Engineer: The target is a c-type cytochrome from Sandarakinorhabdus: MTVQYSTVIAPRHGGIGKRGSTVTSAKNLVLALVAVLATPAAAADPKAAAKAAFVARCGMCHQATGDGLAGQFPKLSGRAAAIAQTPAGRRYLARVVLGGMAGPIEIDGVKLNGVMPGMASMSDAEIAEILSHVVTLGKPAKPAKPFKAEDITAARAEGGANMSSNKALRLQMVADGVVK

The starting minibinder is: ERLILLAPLDDDSDESARRAIDEALENILRESGAVFTEAEEEELKRLLRIGIENYRDSGDPNTLVPVVQMAAGYPYIFIIHRGKIYAKFRKIQ

Folding the sequences together gives this model.
Amino acid sequence: MTVQYSTVIAPRHGGIGKRGSTVTSAKNLVLALVAVLATPAAAADPKAAAKAAFVARCGMCHQATGDGLAGQFPKLSGRAAAIAQTPAGRRYLARVVLGGMAGPIEIDGVKLNGVMPGMASMSDAEIAEILSHVVTLGKPAKPAKPFKAEDITAARAEGGANMSSNKALRLQMVADGVVK
Amino acid sequence: ERLILLAPLDDDSDESARRAIDEALENILRESGAVFTEAEEEELKRLLRIGIENYRDSGDPNTLVPVVQMAAGYPYIFIIHRGKIYAKFRKIQ
Repeated sequence: MTVQYSTVIAPRHGGIGKRGSTVTSAKNLVLALVAVLATPAAAADPKAAAKAAFVARCGMCHQATGDGLAGQFPKLSGRAAAIAQTPAGRRYLARVVLGGMAGPIEIDGVKLNGVMPGMASMSDAEIAEILSHVVTLGKPAKPAKPFKAEDITAARAEGGANMSSNKALRLQMVADGVVK
Repeated sequence: ERLILLAPLDDDSDESARRAIDEALENILRESGAVFTEAEEEELKRLLRIGIENYRDSGDPNTLVPVVQMAAGYPYIFIIHRGKIYAKFRKIQ
């Protein structure tokens, strides 16, 4: 289907006068292919994508900054990076996102009594993307390693992540000095 | 954003909790315009039951117990406070 509307100026007009030879036009293939440059998506900035995923999924409660809301939603900024310094802490973070957490718990002397849902219905890649952003919050002096989908797959394969088991795991992580 | 009252918790009985949960589910669906799957409805009931237990076990009616559910790709925040269940959510068109 050719585009008929523009040039046509019909007319040809083009008189020709021009160098007659112009009829080379018979070879004017119209390749209107351009069109659509699906510009190659400029390689999506993975850090911006991770931030967007965190804000969309977690930001209403934990806030875009990860600062939470005192007494209701725990602060993640700085805290998540500290927890993520060891394999045990990284496993803990993954299991909490998968299985959720319910209070009562105490974080830095503040009691929290709410219910955070498990998010096991999200893909492993999205959870890893979110946690990779979460551990950057608060610009921690000691960076934590980003998460990969395989980290979440491994935590999921352990099975048994739920609010009850995560609360017990948190107690152990506090005793081990991994979580404060 | 504004909290919307969904249901009262009339007393400490299991029947009162069940009524409050059922009423909160009915009202969140009406007020938000969302459609939950059966699994999402059952999960909300489970989460609210945990939240009500935490609220009652605290012994303090001024305790504020948030209960969060992801449903239909969107977060719904329920707040149990002073014997009532409230919600905060974005309306679905």

Analyst: All structures and binding changes here are predictions, not measurements.

Engineer: The first design changes binder Asn54 to Arg, in helix 2. The asparagine hydrogen-bonds to the backbone of target Gly103 and Asn113. What happens?

Analyst: Predicted affinity falls, so the start remains the baseline. Arginine rests against Gly103 without those bonds and lies near target Lys167, while binder Leu47 loses target Val115. The missing bonds and charge repulsion probably both hurt.

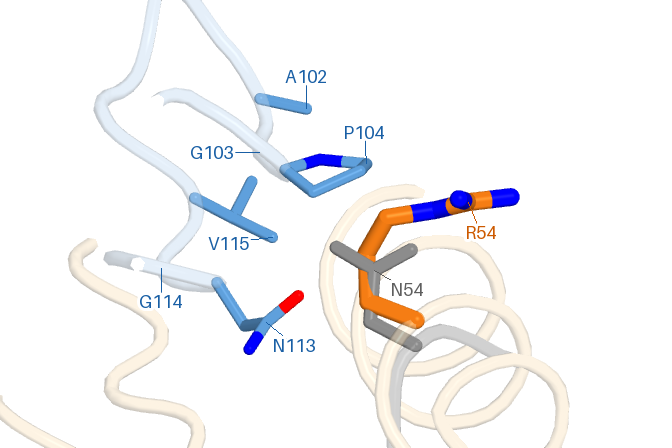
Asn54 to Arg near target Gly103 and Asn113, with the old side chain gray, the new one orange and target residues blue. Dashes in these pictures mark polar contacts in a single prediction; the text follows the consensus of the predictions, so the two can differ.

Engineer: What about Ile79 to Tyr, in strand 3? The isoleucine only grazes target Gln72.

Analyst: That design is predicted to bind better and becomes the baseline. Tyrosine lies against Gln72 and hydrogen-bonds to it, and binder Val68 gains contact with target Phe73. A longer side chain with a polar tip seems to suit the glutamine's amide.

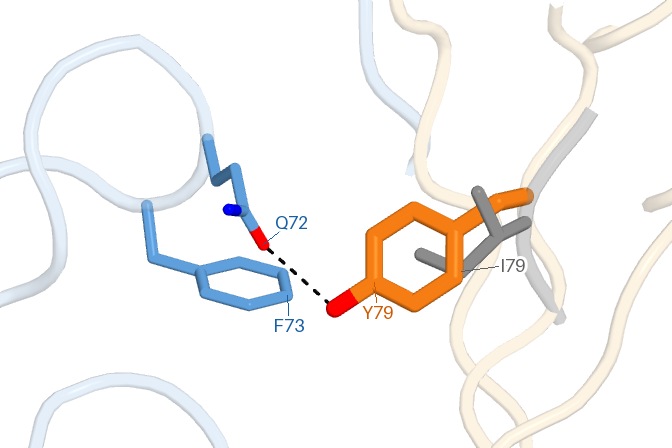
Ile79 to Tyr, with target Gln72 and Phe73.

Engineer: In strand 4, binder Lys88 leans on target Met60. How does Lys88 to Ile fare?

Analyst: Predicted affinity is about the same, so lysine stays. The shorter isoleucine hardly reaches Met60, suggesting that this contact contributes little.

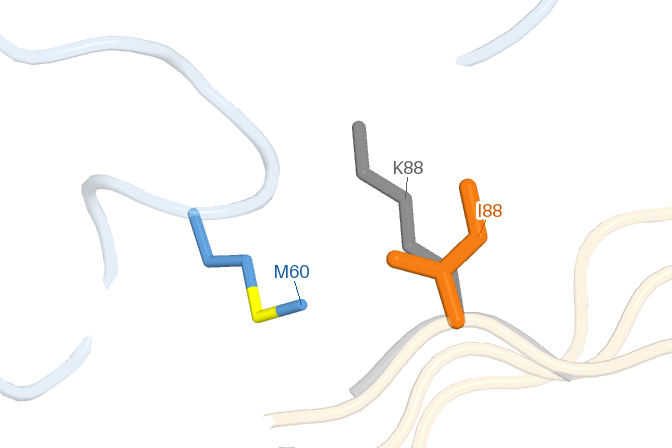
Lys88 to Ile beside target Met60, with the old binder overlaid on the new pose.

Engineer: And Gln69 to Ile, in strand 2, where the glutamine brushes target Pro117?

Analyst: The predicted effect is neutral, and the baseline stands. Isoleucine is just as peripheral. Binder Leu47 picks up Pro117, without evident benefit.

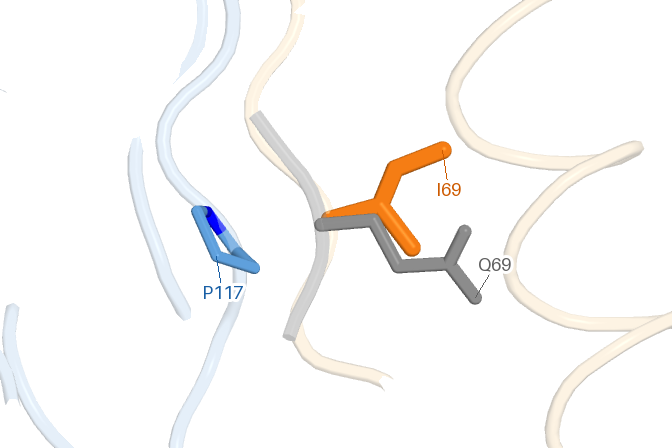
Gln69 to Ile, with target Pro117.

Engineer: Binder Leu64, in a loop, sits against target Gln72. What does Leu64 to Gln do?

Analyst: It comes out level in the prediction, so leucine is kept. The new glutamine only skims Gln72, so close packing here appears dispensable.

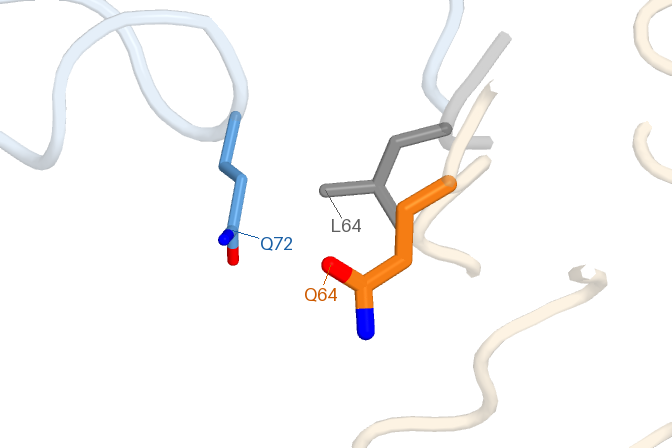
Leu64 to Gln beside target Gln72.

Engineer: How about Tyr55 to Met, in helix 2? The tyrosine has a glancing contact with target Asn113.

Analyst: Predicted binding hardly moves, and tyrosine stays. Methionine also just grazes Asn113. Binder Thr63 gains a hydrogen bond to that residue, apparently worth little overall.

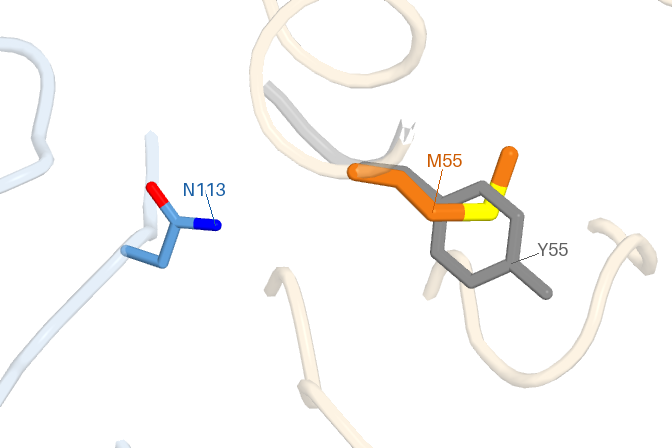
Tyr55 to Met near target Asn113.

Engineer: Binder Pro66, in strand 2, nestles against target Gln72, Phe73 and Gly114, and shares a backbone hydrogen bond with target Val115. What follows from Pro66 to Phe?

Analyst: Predicted affinity falls sharply, so proline is retained. Phenylalanine keeps those contacts and adds packing and a backbone bond with target Asn113. However, binder Asn54 loses its bond to the Asn113 backbone, and binder Val68 loses Phe73. The large ring probably displaces its neighbours from a snug fit.

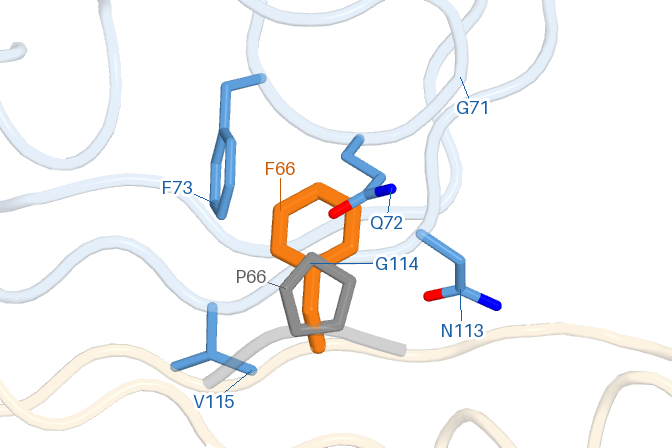
Pro66 to Phe among target Gln72, Phe73, Asn113, Gly114 and Val115.

Engineer: In helix 2, binder Ile50 touches target Val115. What about Ile50 to Val?

Analyst: It is predicted to bind about equally well, and the baseline holds. Valine still reaches Val115, and binder Leu47 gains target Pro117. A slightly smaller hydrophobic group seems sufficient.

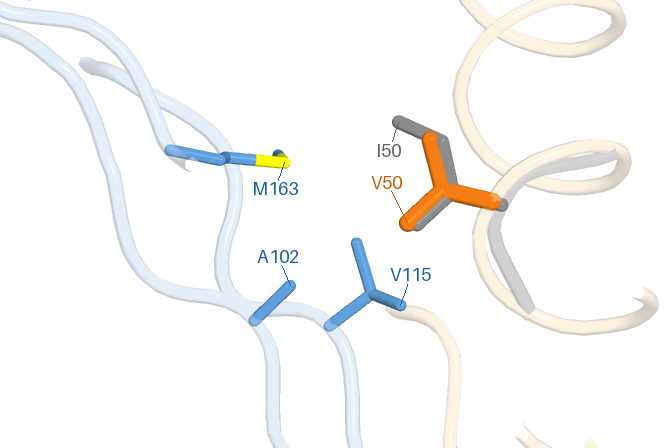
Ile50 to Val, with target Ala102, Val115 and Met163.

Engineer: Binder Val67, in strand 2, also touches target Val115. And Val67 to Ser?

Analyst: That comes out far behind in the prediction and is dropped. Serine still meets Val115, and binder Leu47 gains target Pro117, but binder Val65 loses target Asn113. A small polar group likely covers Val115 poorly, and serine also favors a strand less than valine does.

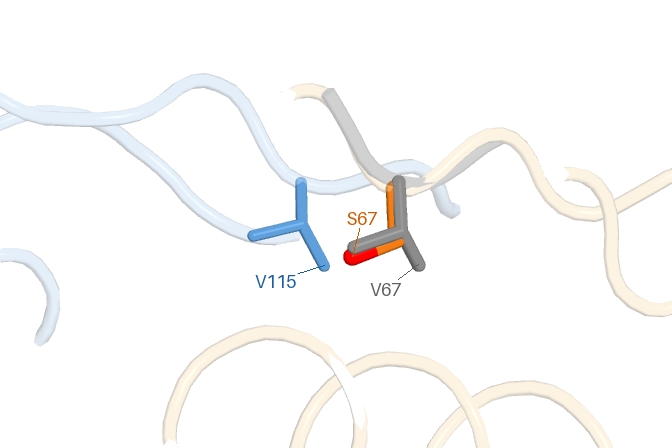
Val67 to Ser beside target Val115.

Engineer: Back at binder Gln69, with its faint contact to target Pro117, what does Gln69 to His give?

Analyst: Predicted affinity rises, and His69 joins Tyr79 in the baseline. Histidine has no consistent target contact. Binder Leu47 gains Pro117, but it also does so in designs that show no improvement, so the contacts don't explain this result.

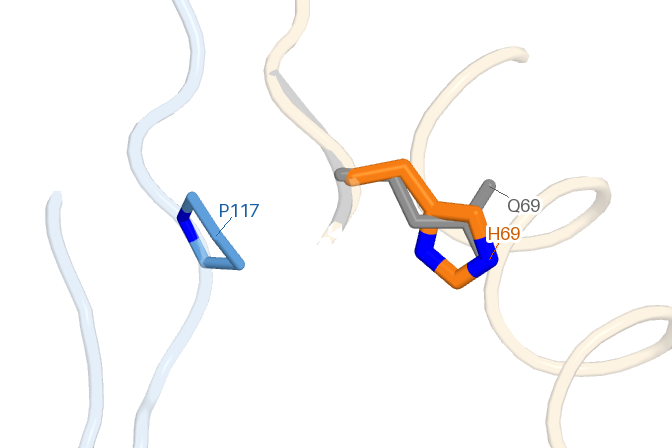
Gln69 to His, with target Pro117.

Engineer: What about Asn54 to His? In this baseline, the asparagine bonds to the backbone of target Gly103 and Asn113, rests against Asn113, and bonds to it through its own backbone too.

Analyst: The predicted effect is negative, so asparagine stays. Histidine keeps those interactions, adds a hydrogen bond to Asn113 and touches target Ala102. Yet binder Leu47 and Val65 lose target Pro117 and Asn113, respectively. As with arginine, a larger side chain may disturb the surrounding fit.

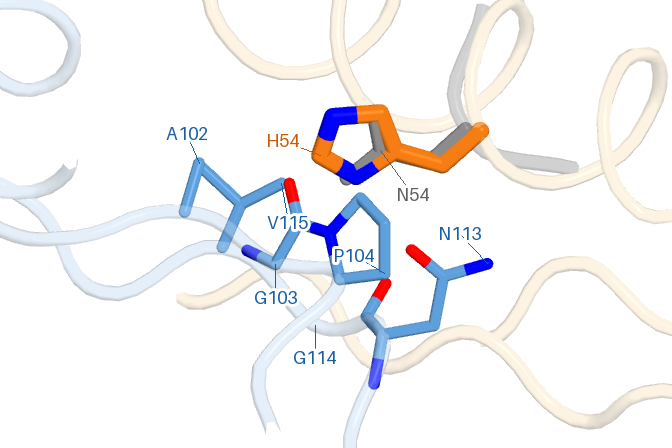
Asn54 to His near target Ala102, Gly103 and Asn113.

Engineer: Binder Tyr79 lies against target Gln72 and hydrogen-bonds to it. How does Tyr79 to Lys compare?

Analyst: The two are roughly tied in the prediction, and tyrosine is kept. Lysine preserves the bond without the packing, while binder Leu47 loses target Pro117. Reaching Gln72 with a hydrogen bond may be what sets both apart from isoleucine.

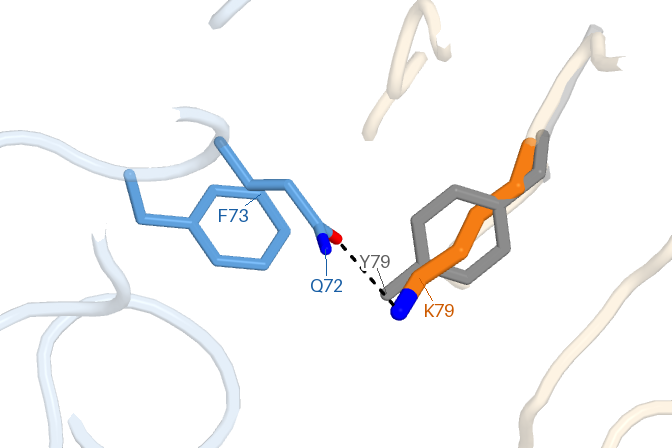
Tyr79 to Lys, with target Gln72 and Phe73.

Engineer: In strand 3, binder Ile77 contacts target Met60, Cys61 and Phe73. What happens with Ile77 to Phe?

Analyst: The design is predicted to bind worse and is set aside. Phenylalanine meets the same residues, but binder Tyr79 loses its hydrogen bond to target Gln72. The added bulk may shift that neighbour out of position.

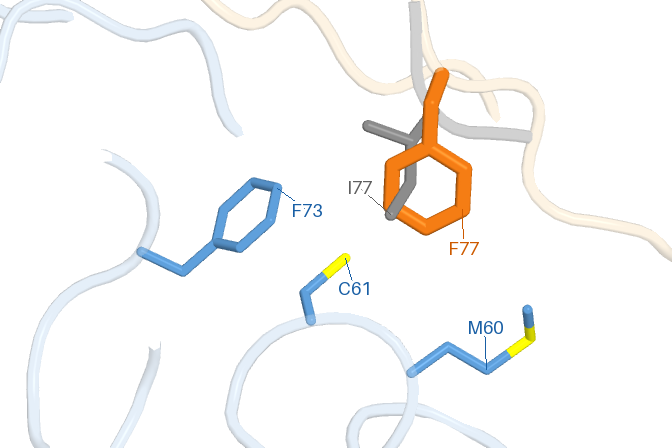
Ile77 to Phe against target Met60, Cys61 and Phe73.

Engineer: Binder Arg90, in strand 4, scarcely reaches target Met60. What about Arg90 to Phe?

Analyst: Predicted affinity holds steady, so arginine remains. The ring settles against Met60, but that extra contact appears to add little.

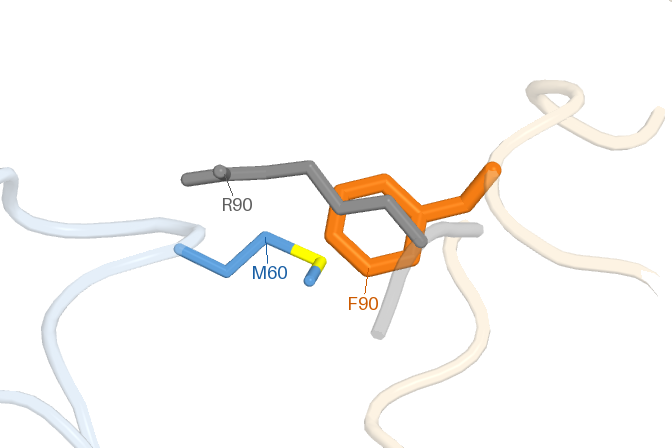
Arg90 to Phe beside target Met60.

Engineer: And Arg90 to Ile, starting from the same light touch on target Met60?

Analyst: Again the predicted effect is neutral, leaving the baseline unchanged. Isoleucine makes no lasting target contact, which suggests a tolerant position.

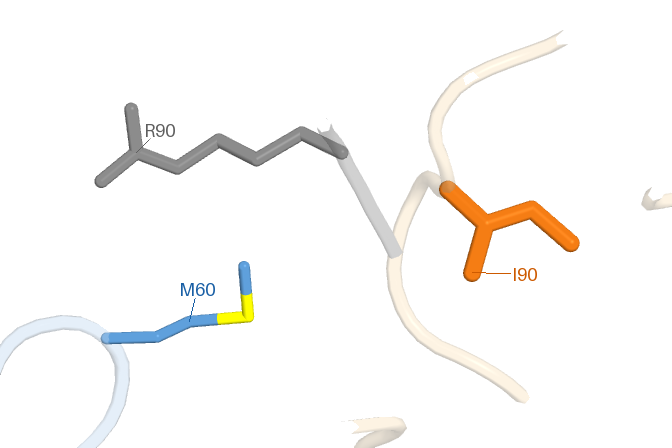
Arg90 to Ile, with target Met60.

Engineer: Binder Pro75, in strand 3, rests on target Met60. How does Pro75 to Val fare?

Analyst: It comes out ahead in the prediction and becomes the baseline. Valine keeps the Met60 contact, while binder Met70, Arg90 and Ile92 gain packing against target Met119, Met60 and Ala56, respectively. The backbone of binder Asn54 loses its bond to target Asn113. Valine suits a strand better than proline and may let the sheet settle more broadly on the target.

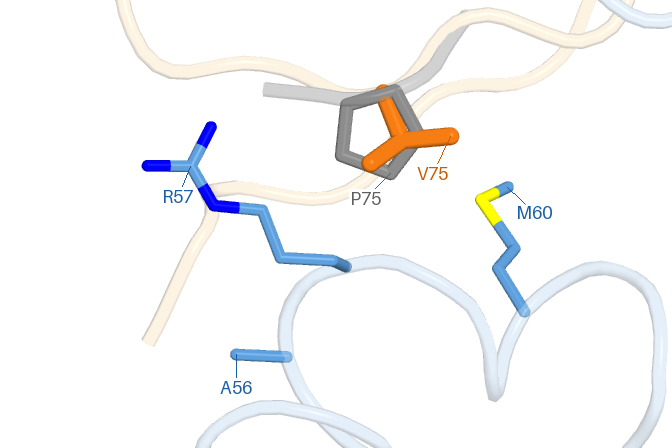
Pro75 to Val near target Ala56, Arg57 and Met60.

Engineer: Which design ranks highest overall?

Analyst: The one combining the replacements Ile79 to Tyr, Gln69 to His and Pro75 to Val. It is predicted to bind far better than the start, with a confidently modelled interface.

Its sequence is: ERLILLAPLDDDSDESARRAIDEALENILRESGAVFTEAEEEELKRLLRIGIENYRDSGDPNTLVPVVHMAAGYVYIFYIHRGKIYAKFRKIQ

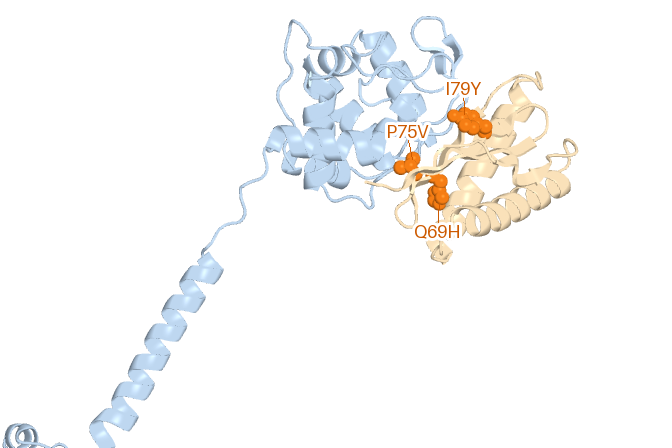
The final complex, with the target pale blue, the binder pale orange and side chains that differ from the start as orange spheres.

Engineer: What does this target want from a binder?

Analyst: The predictions favor a strand that pairs with the backbone of target Val115 through binder Pro66 and Val68, with a compact residue at 66 and hydrophobic valine at 67. Nonpolar side chains at binder positions 47 and 50 also cover Val115, while binder Asn54 suits the backbone of target Gly103 and Asn113.

On strand 3, they favor branched hydrophobic residues at 75 and 77, facing the patch around target Met60, and a long hydrogen-bonding side chain at 79, tyrosine or lysine, for target Gln72. Histidine is preferred at binder position 69 for unclear reasons, and positions 55, 64, 88 and 90 tolerate the replacements tried.

The predictions argue against extra bulk at binder positions 54, 66 and 77, and against serine at 67. They do not reward added contacts that come at the expense of the neighbouring fit.